Interviewer: The target is a DUF2283 domain-containing protein from Chloroflexota.

Target sequence: MGRRWTQMKRGRFCRMRITRDLRVDALYIRFIDEPVGVITHRPSEDVAINYVPDGRVVGIEVLDASEYVFPAQERRIVVQNMEVVPA

Starting minibinder: KNYIIRYYKLSETEDSIFYGKVFYDKKGNILSAREYEKDKKTGLVIPYPSPVDEMKKLLSKNAEELSKEEAHREAGM

Predicted complex (target, then binder):
């Protein structure tokens, strides 16, 4: 009924998804694409780490990403030893 | 920074509380938004991306603004 997809039968890792929201300079990294309930740890105002109760990390949020993570205007990354799937 | 973040309690059902984290430009337009669904029994929270047009609809109802501290405590926003 309604939105009863808060917990899957069992969560599995799927393709890692990296998303840049250029409008607000945010970086999101997700290791599970399905909606799952998480606990959030916030080591700073700009960084959140989401994990499931068993301890697996399933998401990372970085705000103000161009100040601390990427060189200005860079939108490319180097990927090694991984297969990249276009969105 | 070219945005301001505001936090909201959007709605509540029997099982869940829904929250919004909304990024505004300096003119008050919504740049980006995320919705969070907290399960009342477990306290676990599901974050969702939220299209701007959908968040505008949710905010036009009886949304209640939260402080940053409340938002973090309630839903990890």
């Amino acid at each position: 009924m309604g939105r009863r997809w808060t917990q899957m039968k069992r969560g599995r890792f799927c393709r890692m998804r990296i998303t840049r929201d250029l409008r607000v300079d945010a970086l999101y990294i997700r290791f599970i694409d399905e909606p799952v309930g998480v606990i959030t740890h916030r080591p700073s105002e700009d960084v959140a780490i989401n994990y499931v109760p068993d301890g697996r990390v399933v998401g990372i949020e970085v705000l103000d990403a161009s100040e601390y993570v990427f060189p200005a205007q860079e939108r490319r990354i180097v990927v090694q030893n991984m297969e990249v799937v276009p969105a | 920074k070219n945005y301001i973040i505001r936090y909201y309690k959007l709605s509540e059902t029997e099982d869940s509380i829904f929250y919004g984290k909304v990024f505004y430009d300096k003119k008050g337009n919504i740049l980006s938004a995320r919705e969070y669904e907290k399960d009342k029994k477990t306290g676990l929270v599901i974050p969702y991306p939220s299209p701007v047009d959908e968040m505008k609809k949710l905010l036009s109802k009886n949304a209640e603004e939260l402080s940053k501290e409340e938002a973090h405590r309630e839903a990890g926003m």

Designer: Every structure and every effect on binding here is computed, not measured.

Interviewer: What's the binding outcome of the binder mutations K1→N, E35→P and L44→Y?

Designer: A predicted reduction. Position 1 trades its salt bridge with target D46 and packing on D64 for a hydrogen bond to D25. P35 meets target W5, while Y44 keeps leucine's partners, target G37, I39 and P53. The lost charge pair may matter, but no mutation is isolated.

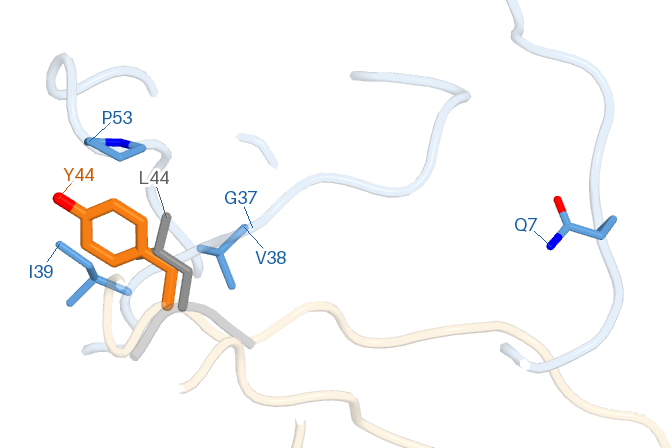
L44→Y near target G37, I39 and P53, with the old side chain gray, the new one orange and target residues blue. These views use one predicted model apiece and draw its polar contacts as dashes; the discussion ignores those that don't recur across predictions.

Interviewer: Good or bad for binding: L31→D, Y36→R and Y48→Q?

Designer: Very bad, by the prediction. These strand residues start with L31 against target V24, Y36 grazing E61 and Y48 grazing P35. The variant has no reliable docked position, so its contacts are unknown. A charge beside greasy V24 is one possible cause.

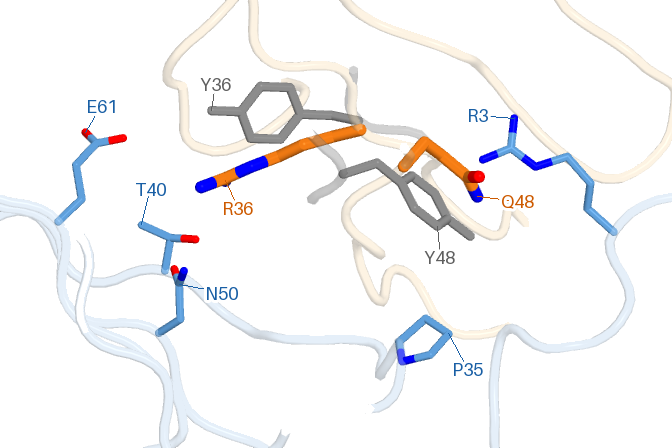
Y48→Q and Y36→R laid onto the earlier pose, near target P35, T40, N50 and E61.

Interviewer: Does binding rise after K57→Y?

Designer: No, it is predicted to stay flat. Neither side chain at this helix position holds a steady contact, although binder N2 gains a hydrogen bond to the backbone of target R23.

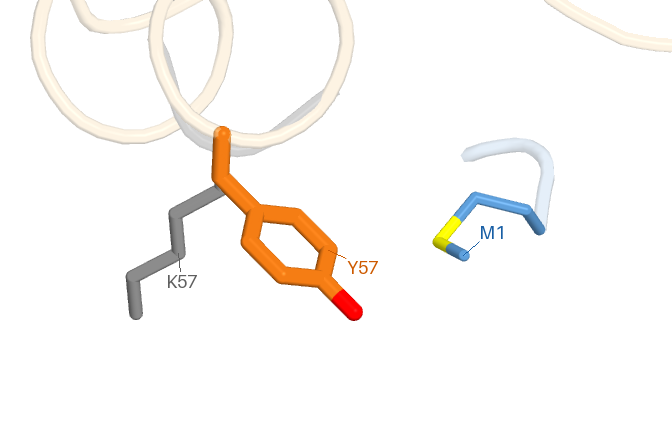
K57→Y with target M1.

Interviewer: Does the variant with N2→Q, L31→A and D39→E hold the target more tightly?

Designer: Seemingly not; its modelled grip loosens. A31 gains a backbone hydrogen bond to target R23 but gives up leucine's packing on V24. Q2 loses a faint touch on target R23, E39 bonds to target Q7, and binder S32 lets go of target D21. The new polar contacts apparently don't cover the losses, so the starting sequence remains the working design.

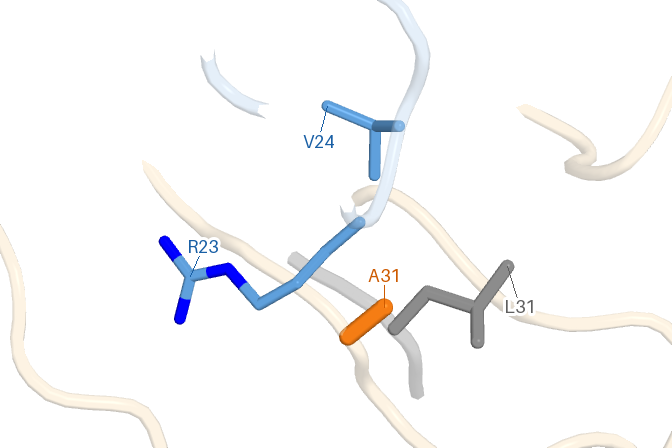
L31→A beside target R23 and V24.

Interviewer: What's the outcome of S32→H?

Designer: A reduction in predicted binding. This strand serine hydrogen-bonds to target D21 and sits against V24. Histidine keeps both and adds bonding and packing with target Y28, while binder R34 pairs with target E61. The contacts don't explain the drop, though the ring may crowd the site.

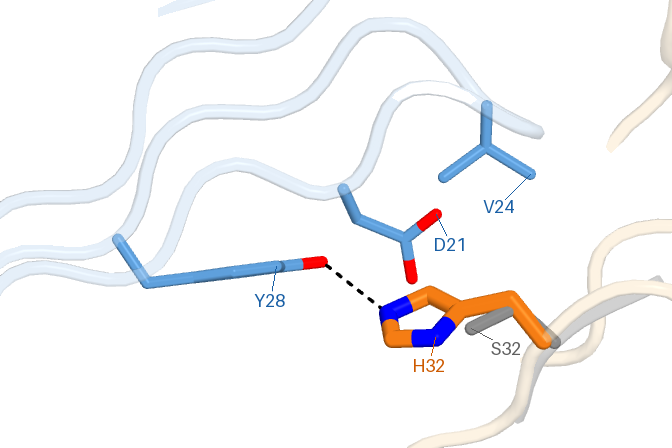
S32→H among target D21, V24 and Y28.

Interviewer: Is K21→R good or bad for binding?

Designer: Good, the prediction says. On the second strand, arginine keeps lysine's salt bridge with target E61, still close to the like charge of target R42, and adds a hydrogen bond to target Y28. Its broad, forked tip probably lets it serve both partners. Binder P47 also settles against target V38. R21 enters the working design.

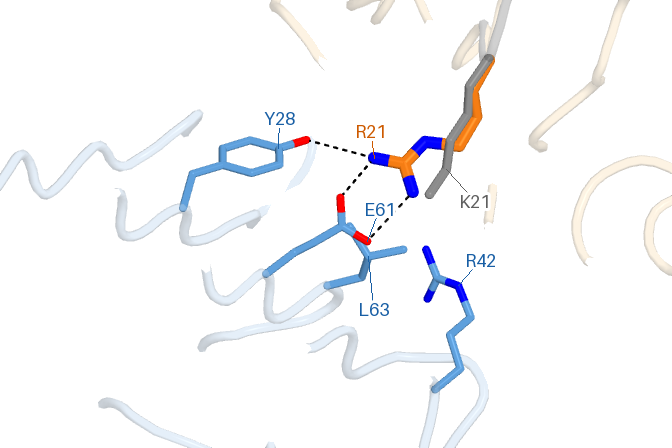
K21→R with target Y28, R42, E61 and L63.

Interviewer: Does S16→W raise binding?

Designer: No, computed binding stays level. Neither serine nor tryptophan steadily touches the target from this strand position, so the mutation is left out.

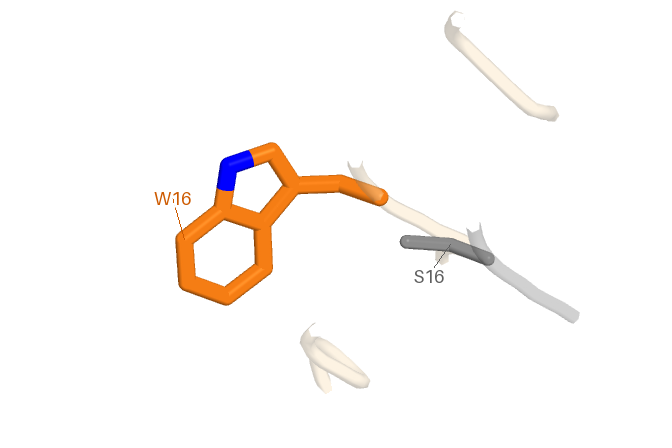
S16→W, with no target residue close enough to draw.

Interviewer: Do K1→V, S32→W and M77→G tighten the hold?

Designer: Seemingly not; the predicted grip loosens sharply. V1 loses the salt bridge to target D46, W32 stays against V24 but loses the bond to D21, and G77 keeps its backbone bond to target R42. The binder shifts, forming other salt bridges while its R21 and R34 leave target Y28. Bulk at 32 and lost charge at 1 are both suspects.

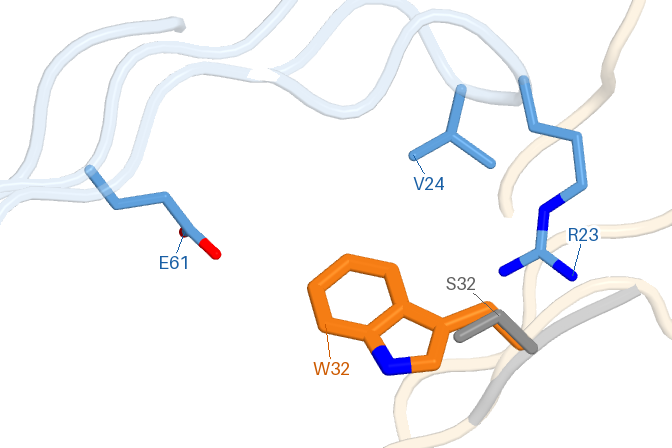
S32→W near target R23, V24 and E61, with the old binder laid onto the new pose.

Interviewer: What does L44→V do to binding?

Designer: It brings a large predicted reduction. From the fourth strand, leucine rests on target G37, I39 and P53, whereas valine reaches only G37. Both are hydrophobic, so the likely problem is that the shorter side chain leaves this patch uncovered.

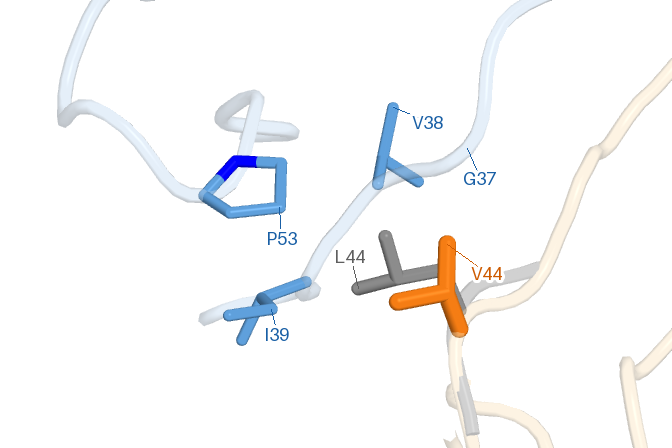
L44→V facing target G37, V38, I39 and P53.

Interviewer: Good or bad: I5→A?

Designer: Neither, as modelled. The first-strand isoleucine only brushes target L63, and losing that touch seems to cost little. The working design keeps I5.

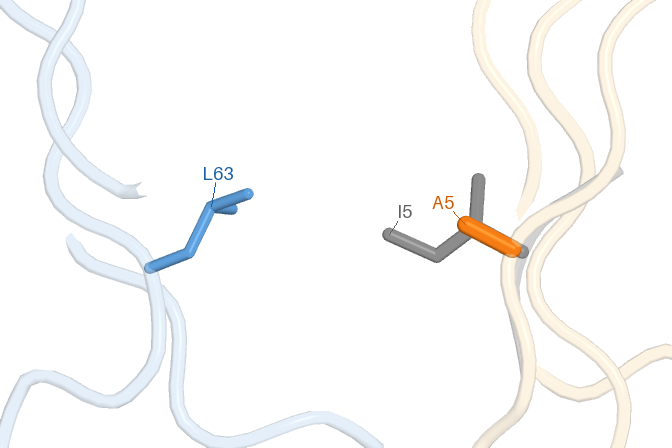
I5→A near target L63.

Interviewer: Does binding rise with S32→A, E54→D and H72→R?

Designer: No, it is expected to stay flat. A32 still meets target V24 but cannot bond to D21, and helix position 54 stays out of contact. In the last helix, R72 keeps histidine's packing on target R42, despite their like charges, and adds a salt bridge to E45. Elsewhere, binder Y48 gains packing, P47 loses it, and G76 drops a backbone bond to target R42. Gains and losses may cancel; nothing is kept.

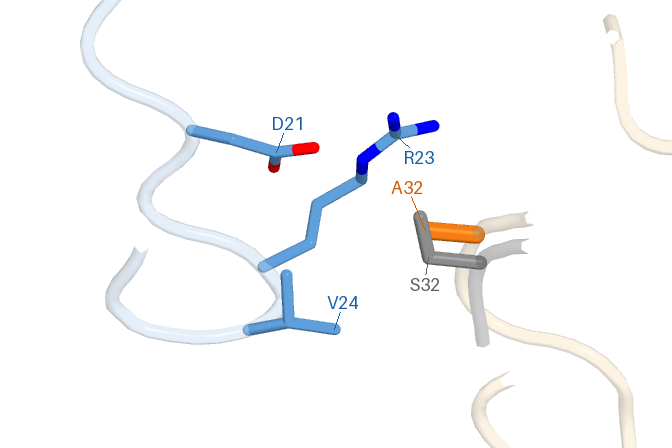
S32→A beside target D21, R23 and V24.

Interviewer: Does the variant with S16→W, E37→D and H72→R hold on more tightly?

Designer: Seemingly yes, by the prediction. R72 again adds the salt bridge to target E45 while lying against R42, and binder G76 again loses its bond. Strand residue D37 now grazes target G2 and W5; W16 has no steady partner. The salt bridge is a plausible contributor, this time with S32 intact, but credit can't be assigned. All three join the working design.

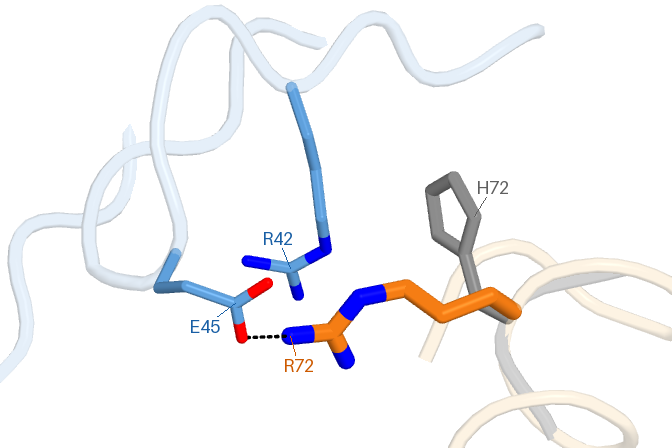
H72→R with target R42 and E45, the old binder laid onto the new pose.

Interviewer: What's the binding outcome of F18→E?

Designer: No meaningful predicted shift. The strand phenylalanine lies against target M1, while glutamate only skims M1, G2 and R3, and binder W16 comes to rest on target R3. Packing at this end of the target looks negotiable. F18 stays.

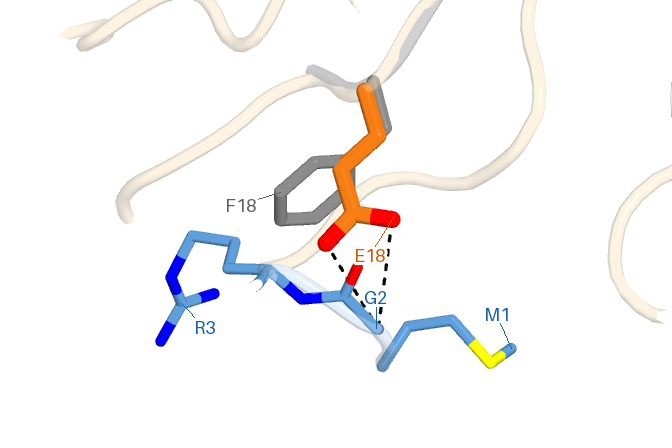
F18→E near target M1, G2 and R3.

Interviewer: Is F23→L good or bad?

Designer: Bad for predicted binding. The ring, on the second strand, spans target V24 and L63, but leucine reaches only V24. Binder R21 also loses its bond to target Y28, though R34 gains a salt bridge to target E61. The smaller side chain probably underfills the site.

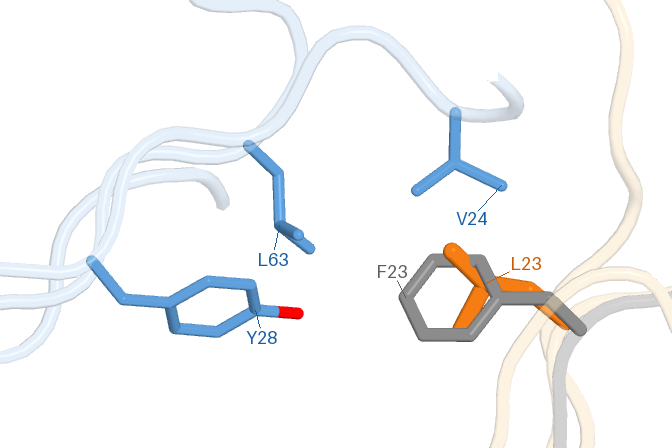
F23→L among target V24, Y28 and L63.

Interviewer: Does binding rise after Y36→R alone?

Designer: No, it falls in the prediction. Where tyrosine just brushes target E61, arginine hydrogen-bonds to T40 and N50, and binder G76 regains its backbone bond. But the new charge sits near target R42, and binder R21 parts from target Y28. Repulsion in an already positive area may outweigh the new bonds.

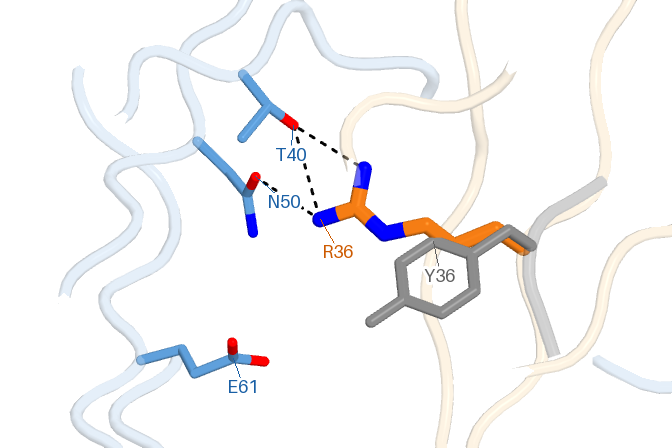
Y36→R near target T40, N50 and E61.

Interviewer: Does L10→Y tighten the grip?

Designer: Seemingly not; the modelled grip stays similar. Neither residue steadily contacts the target from this spot on the first strand. Binder R72 adds a bond to the backbone of target E45, but the working design is unchanged.

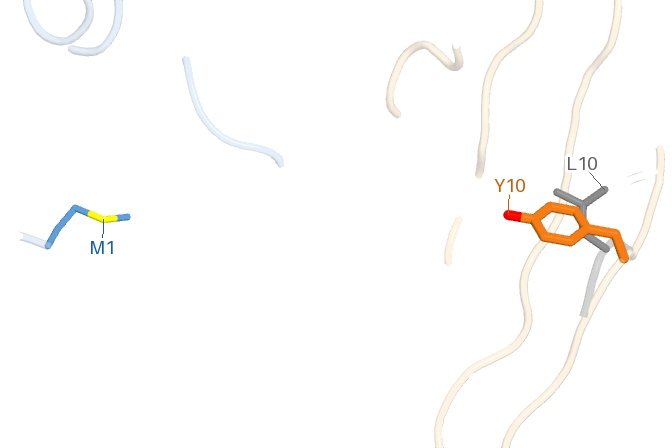
L10→Y with target M1.

Interviewer: What comes of R34→I, P47→I and K68→Y?

Designer: A predicted reduction in binding. The strand isoleucines keep the existing packing, 34 on target Y28 and 47 on V38, but helix residue Y68 forfeits lysine's salt bridge with target E45. Binder R21 loses target Y28 and I46 loses target V36, while G76 recovers its bond. The missing charge pair is a reasonable suspect, though not isolated.

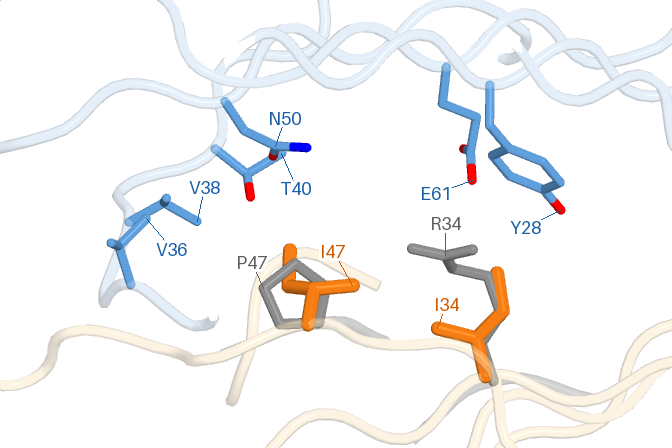
P47→I and R34→I near target Y28, V36, V38 and E61.

Interviewer: Good or bad for binding: F23→M?

Designer: Bad, as computed. Methionine reaches both target V24 and L63, yet the bonds from binder R21 to target Y28 and binder S32 to target D21 disappear. Binder R34 also nears the like charge of target R30. With leucine falling short too, I infer that the flat, rigid ring helps hold its neighbours in place.

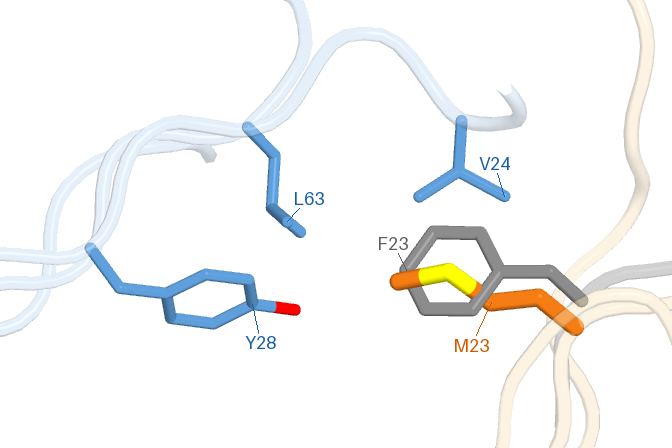
F23→M among target V24, Y28 and L63.

Interviewer: Which design comes out best overall?

Designer: The working design carrying S16→W, K21→R, E37→D and H72→R. Its predicted binding is far better than the start's, and the modelled interface is confident.

Final sequence: KNYIIRYYKLSETEDWIFYGRVFYDKKGNILSAREYDKDKKTGLVIPYPSPVDEMKKLLSKNAEELSKEEARREAGM

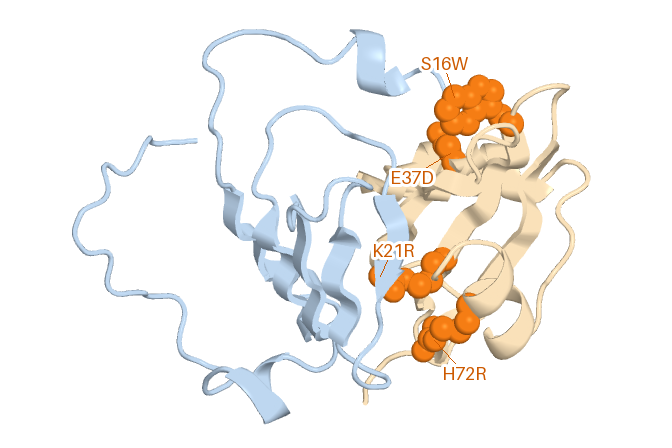
The final complex, with the target pale blue, the binder pale orange and the side chains that differ from the start as orange spheres.

Interviewer: What does this target want from a binder?

Designer: The predictions favor covering two hydrophobic patches. Target G37, I39 and P53 suit leucine's reach at binder position 44, next to the backbone pairing of binder V45 with target V38. Target V24 and L63 suit phenylalanine at 23, with binder Y3 and L31 also on V24. Beside them, position 32 does best small, with serine able to bond to target D21.

They also favor positive side chains facing the target's acids. Arginine at 21 links target E61 and Y28, and several weaker variants lose that Y28 bond. Binder K1 pairs with target D46, and K68 and R72 with target E45, though evidence for these comes only from combined mutations.

They disfavor shortening L44, replacing the F23 ring, adding bulk at 32 and putting arginine at 36, near target R42. The changes tried singly at 5, 10, 16, 18 and 57 make little predicted difference.